Scientist: The target is an FCD domain-containing protein from Pseudomonadota, possibly just one domain of it, and the site is a mostly helical patch of its surface.

The target sequence is: MLETEAVRMIILSGVIPPDALSAVEKLRQTPADAPRSEVVVADGDFHRAIIRASGSPRLQRSYAMLESEIELLLVLQQPCYEDPQDIVADHEHLIECLRSRDFETARAAFVEHWEDLSTKLLRANFESRR

The starting binder, a nanobody, is: DVQLVESGGGLVQPGGSLRLSCAASGDTFSSYFYGWYRQAPGKQRELVATIFSNGRTNYADSVKGRFTISRDNAKNTVYLQMNSLRPEDTAVYYCNAKSVLDDEPGQDYWGQGTLVTVSS

Folding the sequences together gives this model.
């Protein structure tokens, strides 16, 4: 995933991006009945902060080229959560993996995060029967 | 601050089992995630296992399938079940705690260690 190199840089530096922590806090403070767009913005802010921490203009441009598609995926994942706190818990786990300072642990957690989203989206499309 | 006290180390024959305990006190147990590290004589300390706040675990390749980390929130205790022990597992084992919620670069908390010796 695009985030793998960013995760490597964060593990090497030992510094969790402050903007990623702020995004998780924004998710934590978002009411269960808030507009879906507020959750998507905070979720997107988290991933943008991770990508910025790579220090790679090339990686940031690649992310920007995919940004609208990524935001669509984040919008589509929201109905797949039965409990809004599960979104928060998922992102808190990513932070814990970064804090462990073990690259493989953090890399695997980020990969799983996106694989879980893909699985949820495939199920939803199947059930909608287009 | 959290204080960590390990116990359960000792002498065991190859193929044997031990269960290490790490009792946490002095702060809220659920505010931390935990790991076991070990240090053999003349070697660097290495990560053995981690248990995260959501209950997920991770293991070093050298111990996968033999060791199991677990936690009991009611007892404020972390465990390391060590099975099929080998002489290479001989080390001082340390419990480690890292804060879940702090945004600062990690303040790690360590116990004093417990010695595990695997020898015939």
């Amino acid at each position: 995933m695009l985030e793998t190199e960013a995760v490597r840089m964060i593990i090497l530096s030992g510094v969790i991006p402050p903007d990623a922590l702020s995004a998780v806090e924004k998710l934590r403070q978002t009411p269960a009945d808030a507009p879906r767009s507020e959750v998507v913005v905070a979720d997107g802010d988290f991933h943008r902060a991770i990508i910025r921490a790579s220090g790679s203009p090339r990686l940031q441009r690649s992310y920007a080229m995919l940004e609208s598609e990524i935001e669509l995926l984040l919008v589509l994942q929201q109905p797949c959560y039965e409990d809004p706190q599960d979104i928060v818990a998922d992102h808190e786990h990513l932070i814990e993996c970064l804090r462990s300072r073990d690259f493989e642990t953090a890399r695997a957690a980020f990969v799983e995060h996106w694989e879980d989203l893909s699985t949820k989206l495939l199920r939803a499309n199947f059930e909608s029967r287009r | 601050d959290v204080q960590l006290v390990e116990s359960g180390g000792g002498l065991v024959q190859p193929g044997g089992s031990l269960r290490l305990s790490c009792a946490a006190s002095g702060d809220t147990f659920s505010s931390y995630f935990y790991g076991w590290y070990r240090q053999a004589p003349g070697k660097q300390r290495e990560l053995v296992a981690t248990i995260f706040s959501n209950g997920r675990t991770n293991y070093a390749d050298s111990v996968k399938g033999r060791f199991t980390i677990s936690r009991d929130n009611a007892k404020n205790t972390v465990y390391l079940q060590m099975n099929s022990l080998r002489p290479e597992d001989t080390a001082v084992y340390y419990c480690n705690a890292k804060s879940v919620l702090d945004d600062e670069p990690g303040q790690d908390y360590w116990g004093q260690g417990t010695l595990v010796t695997v020898s015939s």

How do they meet?

Colleague: All structures and outcomes here are predictions, with no measured affinities behind them. The binder's three CDR loops gather around target H93, E96, R99 and S100. Numbering runs sequentially along each chain, with no antibody scheme. Each design is compared with the baseline, the best so far.

Scientist: The first design is F52->S/G106->E. Binder F52, in CDR2, rests against target H93, E96, C97, S100 and T105, while G106, in CDR3, has no lasting contact. What happens?

Colleague: It is a far poorer predicted binder, with no reliable placement on the target. Losing the broad aromatic face is the likely cause, though the swap at 106 could contribute.

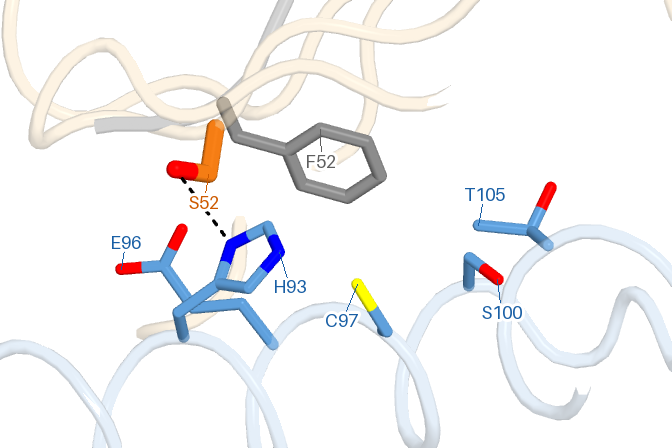
F52->S is shown with target H93, E96, C97, S100 and T105, with the old side chain gray, the new one orange and target residues blue. Here and below, any dashes link polar atoms that lie close in one sampled model; only those that persist from model to model count as bonds in the text.

Scientist: What about F52->Y, adding a hydroxyl to the ring on that same patch?

Colleague: Predicted binding is about the same, so F52 stays. The pose changes, however: tyrosine lies against target A89, E92 and H93 and hydrogen-bonds to H93 and E96. The hydroxyl seems to favor a different arrangement without a net gain.

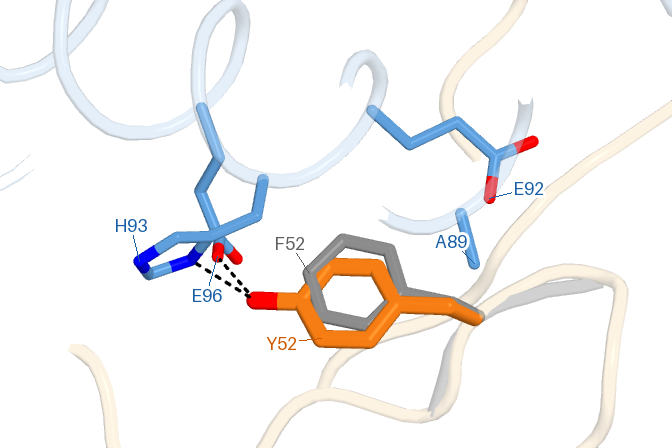
F52->Y is shown with target A89, E92, H93 and E96, the old binder laid onto the new pose.

Scientist: In CDR3, binder L101 only grazes target R28. How does L101->F fare?

Colleague: It is a comparable predicted binder and is not kept. The ring meets target V24 and R28. Elsewhere, binder N58 gains a hydrogen bond to target D102, while binder K98 leaves target S100, so gains and losses may cancel.

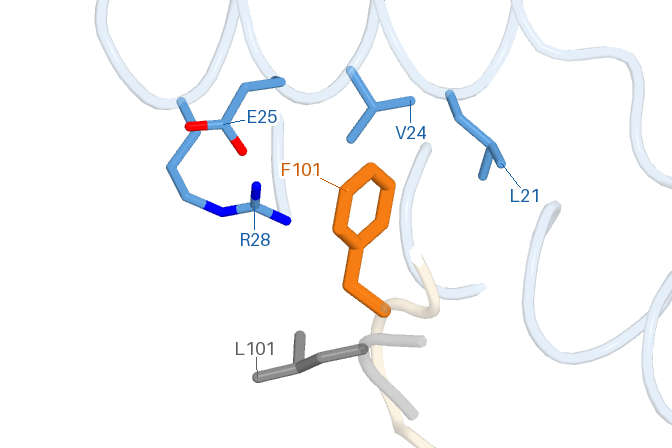
L101->F is shown with target L21, V24, E25 and R28.

Scientist: Binder F33, in CDR1, sits against target E96, R99 and S100. What does F33->Y do?

Colleague: That gives a much poorer predicted binder with no dependable pose. Only a hydroxyl is added, so perhaps the ring tip has no room for it, or no partner to replace the water it would shed.

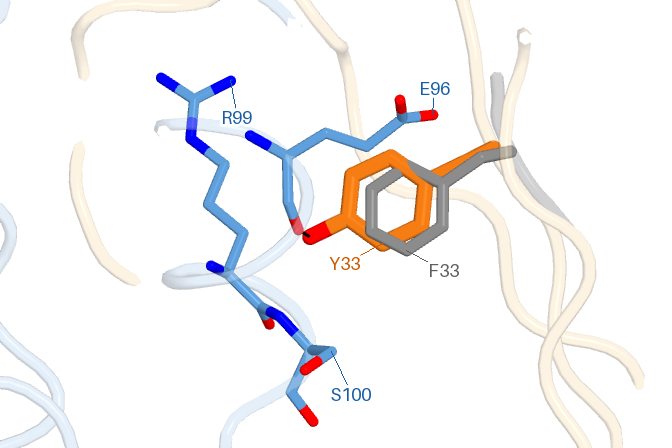
F33->Y is shown with target E96, R99 and S100.

Scientist: And R56->K? This CDR2 arginine touches target H93 and forms a salt bridge with E112.

Colleague: The design is an equivalent predicted binder, and R56 remains. Lysine preserves both interactions, suggesting that either long, positive side chain can serve.

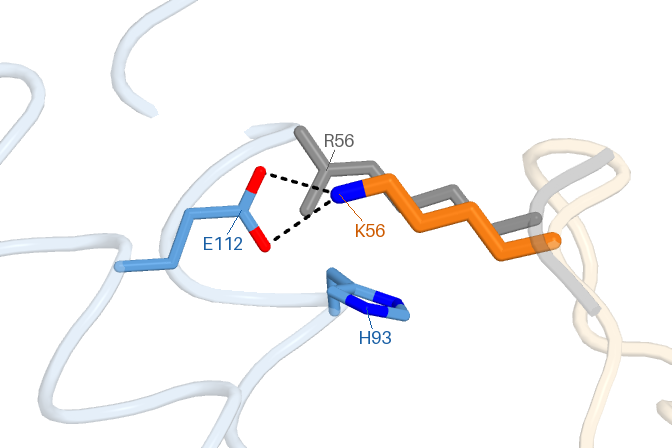
R56->K is shown with target H93 and E112.

Scientist: Next is F52->N/N54->W. Binder F52 covers the patch around target C97, and its CDR2 neighbor N54 leans on target H93 and hydrogen-bonds to it.

Colleague: This is a far poorer predicted binder, and its position is uncertain. Asparagine probably cannot replace the ring's surface, and tryptophan may crowd target H93, but the effects cannot be separated.

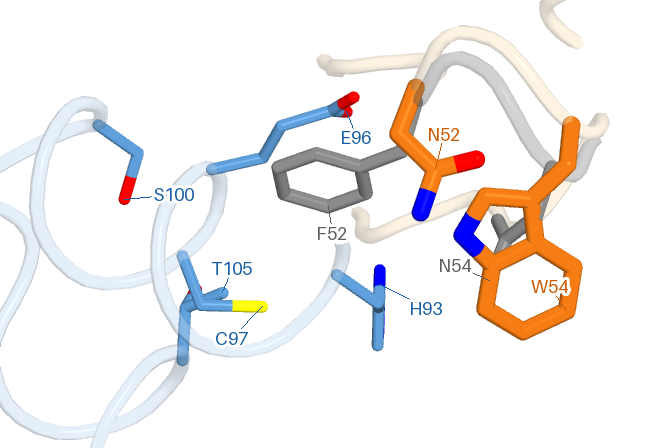
F52->N/N54->W is shown on the earlier design's pose with target H93, E96, C97, S100 and T105.

Scientist: What of L101->I/E104->L in CDR3, where the old residues brush target R28 and R99, respectively?

Colleague: As a predicted binder it is level with the baseline, which stands. Binder I101 skims target R99, L104 has no steady partner, and binder S99 loses its backbone hydrogen bond to R99. Both swapped residues probably contribute little to begin with.

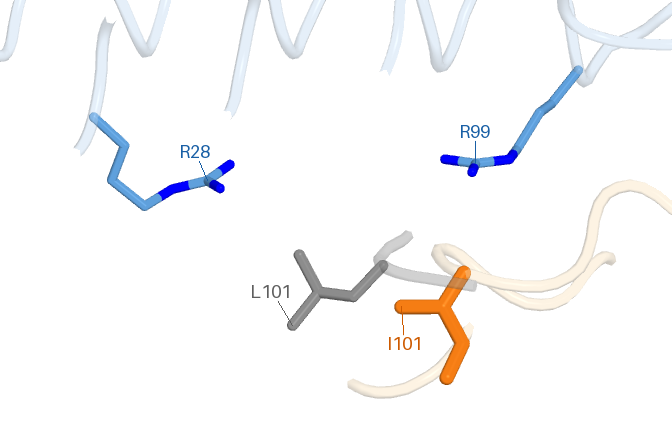
L101->I is shown with target R28 and R99.

Scientist: F52->G removes the side chain lying across target H93, E96, C97, S100 and T105. What follows?

Colleague: A much poorer predicted binder, without a trustworthy pose. This swap isolates position 52, and together with the tolerated tyrosine it suggests that the patch needs a large ring against it. Glycine may also loosen the loop.

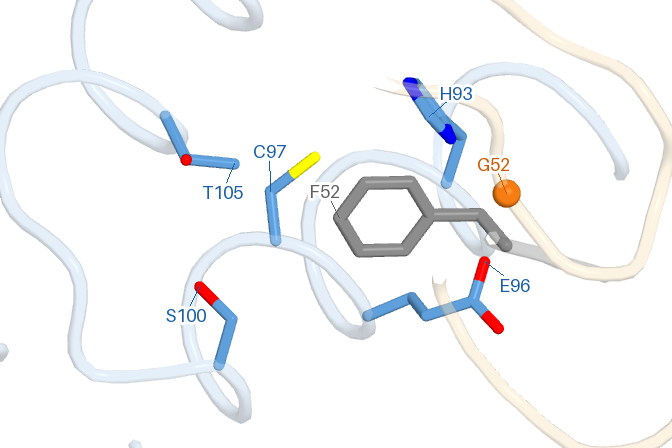
F52->G is shown with target H93, E96, C97, S100 and T105.

Scientist: Consider S53->P/S99->T. Binder S53, in CDR2, hydrogen-bonds to target E96 through backbone and side chain, and binder S99, in CDR3, has that backbone bond to target R99.

Colleague: The pair makes a far poorer predicted binder that cannot be placed with confidence. Proline lacks both a backbone NH and a hydroxyl, which could undo the bonds to E96. The branched threonine may also interfere.

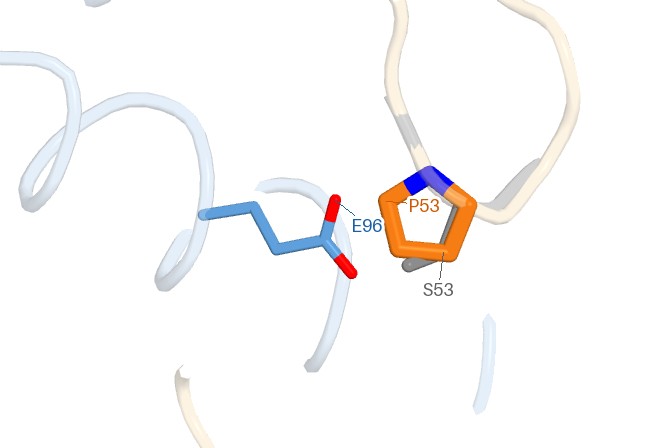
S53->P is shown on the earlier design's pose with target E96.

Scientist: How about V100->L/D102->Q in CDR3? Binder V100 contacts target E96, and binder D102 makes a backbone hydrogen bond to target R99.

Colleague: It is a poorer predicted binder, though the drop is less severe. No reliable pose emerges, so contacts cannot explain it. Leucine might fit badly where the shorter valine sits, but neither swap appears alone.

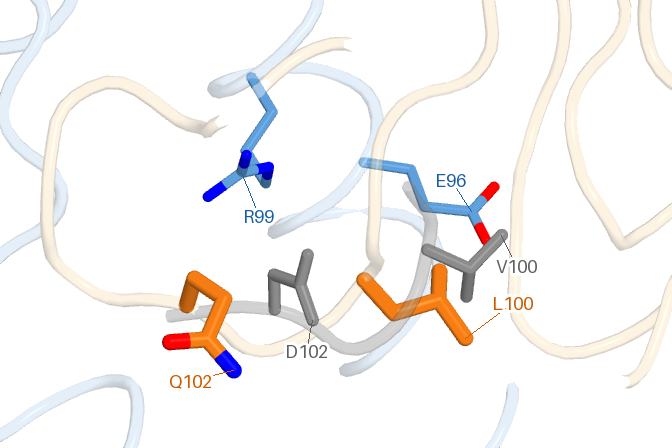
V100->L/D102->Q is shown with target E96 and R99.

Scientist: Then comes F33->S/N58->D. Binder F33 lies on target E96, R99 and S100, and N58, in CDR2, hydrogen-bonds to target T105.

Colleague: The result is a much poorer predicted binder with no settled placement, so the starting design is still the baseline. Serine gives up the ring's packing, and aspartate brings negative charge near target D102. Either could be responsible.

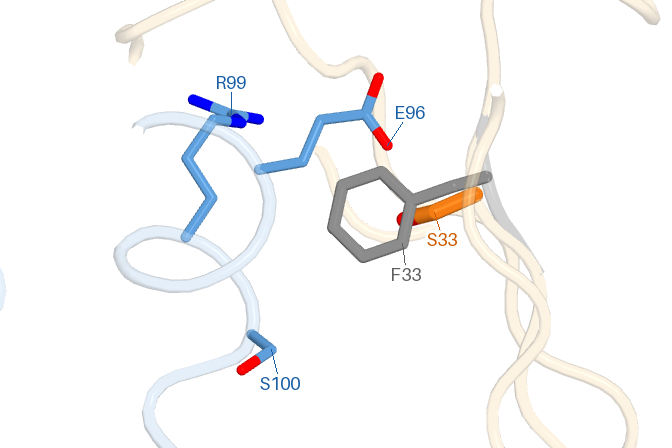
F33->S is shown on the earlier design's pose with target E96, R99 and S100.

Scientist: What happens with S53->R/D102->Y, where the old binder residues hydrogen-bond to target E96 and R99, respectively?

Colleague: This is a better predicted binder, and both swaps enter the baseline. Binder R53 keeps the backbone bond to target E96, lies along it, and forms salt bridges with E92 and E96. Binder Y102 retains the backbone bond to target R99. Binder N58 also gains a hydrogen bond to target D102, while K98 loses touch with target S100. Matching a positive charge to the acidic helix is a plausible reason, but replacing the binder's aspartate may help too.

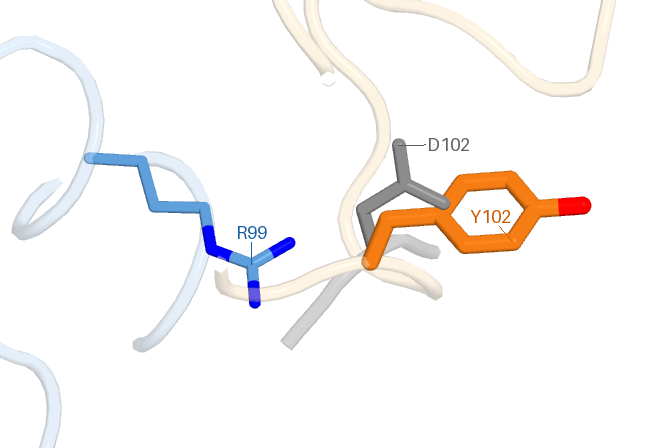
D102->Y is shown with target R99.

Scientist: On that baseline, what does N54->D/R56->K do? Binder N54 touches and hydrogen-bonds to target H93, and R56 pairs with target E112.

Colleague: It yields a far poorer predicted binder, lacking a convincing pose. Since lysine alone is tolerated in the starting design, suspicion falls on aspartate, which removes the amide's hydrogen-bond donor and adds negative charge near an acidic surface. The baseline differs, though, so that remains an inference.

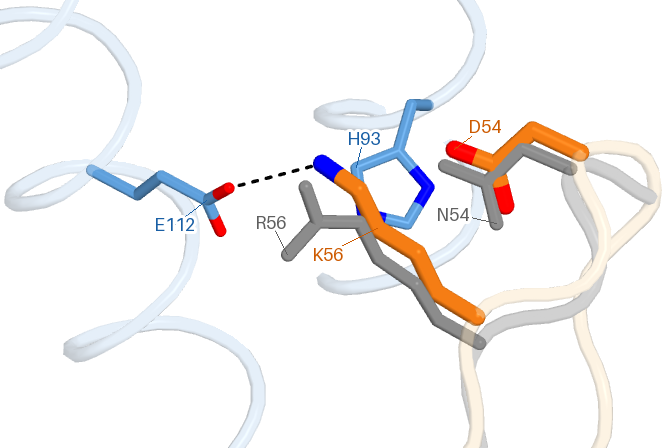
N54->D/R56->K is shown with target H93 and E112.

Scientist: Binder K98, in CDR3, rests against target R99. What about K98->N?

Colleague: It is neither a better nor a poorer predicted binder, so K98 stays. Asparagine still meets R99, and binder D108 gains a salt bridge to target R101. The positive charge at 98 appears dispensable.

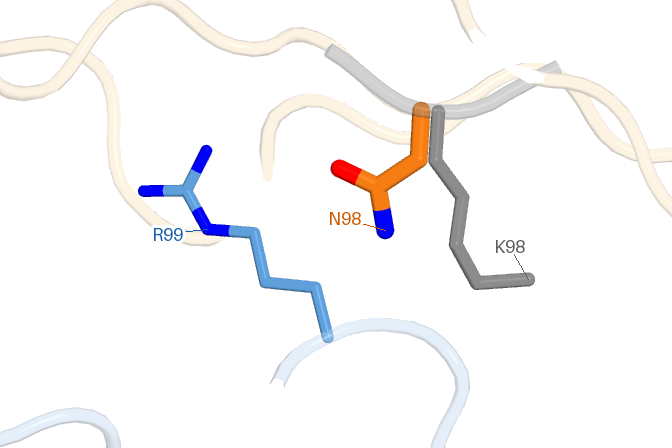
K98->N is shown with target R99.

Scientist: And L101->Y? In this baseline the leucine makes only glancing contact with target R28 and R99.

Colleague: A better predicted binder results, and Y101 is carried forward. Tyrosine settles against target R28 and E92 and hydrogen-bonds to E92. Phenylalanine's lack of benefit suggests that the hydroxyl matters, although that swap belongs to the earlier baseline.

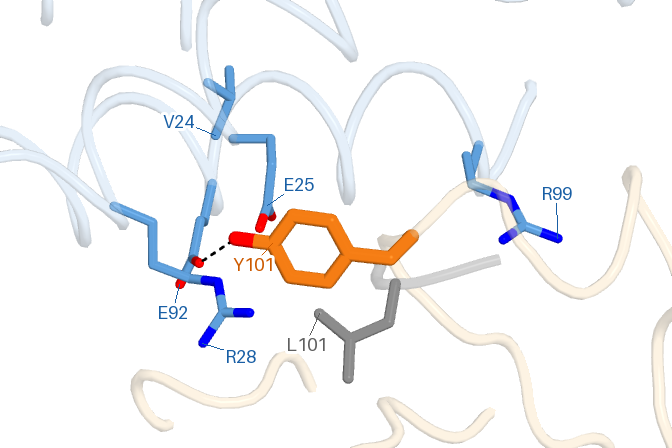
L101->Y is shown with target V24, E25, R28, E92 and R99.

Scientist: How does F33->I fare, with the binder's ring now lying against target E96 and R99?

Colleague: It is a much poorer predicted binder, with no well-defined pose. Hydrophobicity alone seems insufficient, as branched isoleucine probably cannot reproduce the fit of a flat ring.

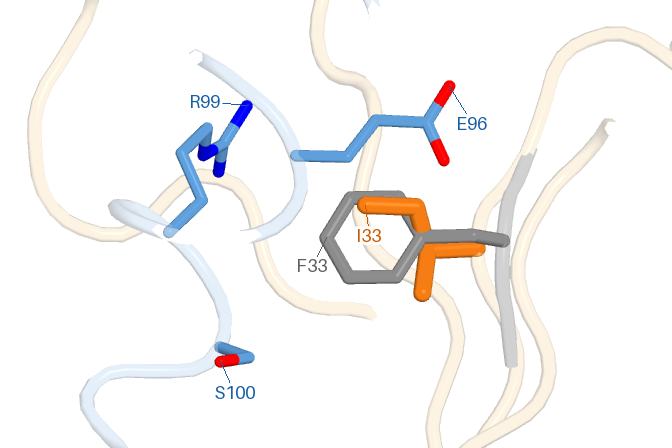
F33->I is shown on the earlier design's pose with target E96, R99 and S100.

Scientist: N54->S puts another polar residue where the binder's amide touches and hydrogen-bonds to target H93. What is the effect?

Colleague: The design is a far poorer predicted binder. Serine scarcely reaches H93, and the hydrogen bond is gone. It is probably too short to do the amide's job.

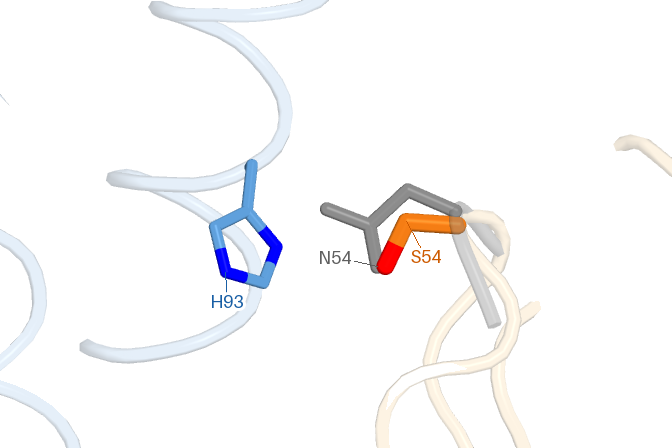
N54->S is shown with target H93.

Scientist: What about N58->S? Binder N58 currently hydrogen-bonds to target D102 and T105.

Colleague: That is a better predicted binder and becomes the baseline. Serine sits against T105 with neither hydrogen bond, so the contacts do not explain the gain. A smaller residue may simply fit more easily.

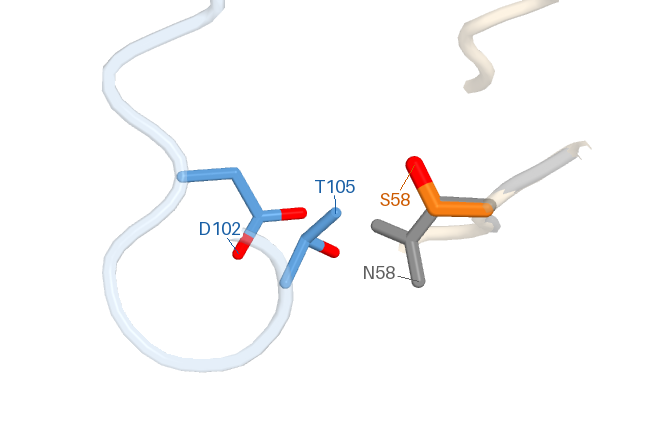
N58->S is shown with target D102 and T105.

Scientist: Which design is best overall?

Colleague: The one carrying S53->R/N58->S/L101->Y/D102->Y. It is a far better predicted binder than the start, with a confidently modelled interface.

Its sequence is: DVQLVESGGGLVQPGGSLRLSCAASGDTFSSYFYGWYRQAPGKQRELVATIFRNGRTSYADSVKGRFTISRDNAKNTVYLQMNSLRPEDTAVYYCNAKSVYYDEPGQDYWGQGTLVTVSS

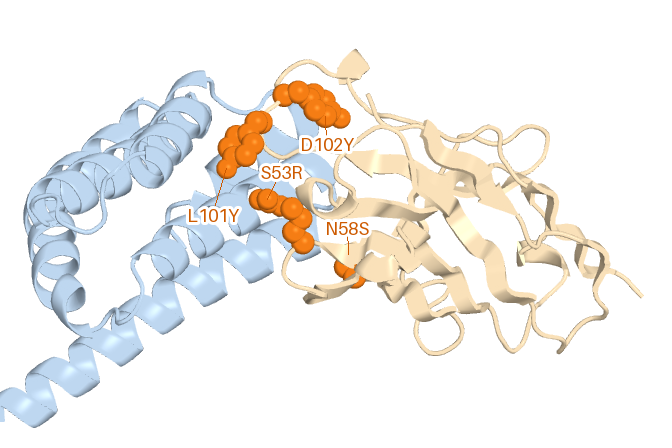
The whole final complex is shown with the target pale blue, the binder pale orange and side chains that differ from the start as orange spheres.

Scientist: So what does this target want from a binder?

Colleague: The predictions favor aromatic rings against the target helix from H93 to S100: phenylalanine at binder 33, and phenylalanine at 52, where tyrosine is tolerated in another pose. Around them, they favor asparagine at 54 for target H93, arginine or lysine at 56 for target E112, a small serine at 58, and tyrosine at 101 reaching target R28 and E92. Arginine at 53, facing target E92 and E96, is favored together with tyrosine at 102.

In the final model, CDR3 holds target R99 through backbone hydrogen bonds from binder 99, 100 and 102, while V100 nestles against target E92, I95 and E96. The predictions argue against losing either core ring, adding a hydroxyl at 33, or shortening 54. More tentatively, since the evidence comes from paired swaps, they disfavor proline at 53, tryptophan at 54, leucine at 100, and negative charge at 54 or 58.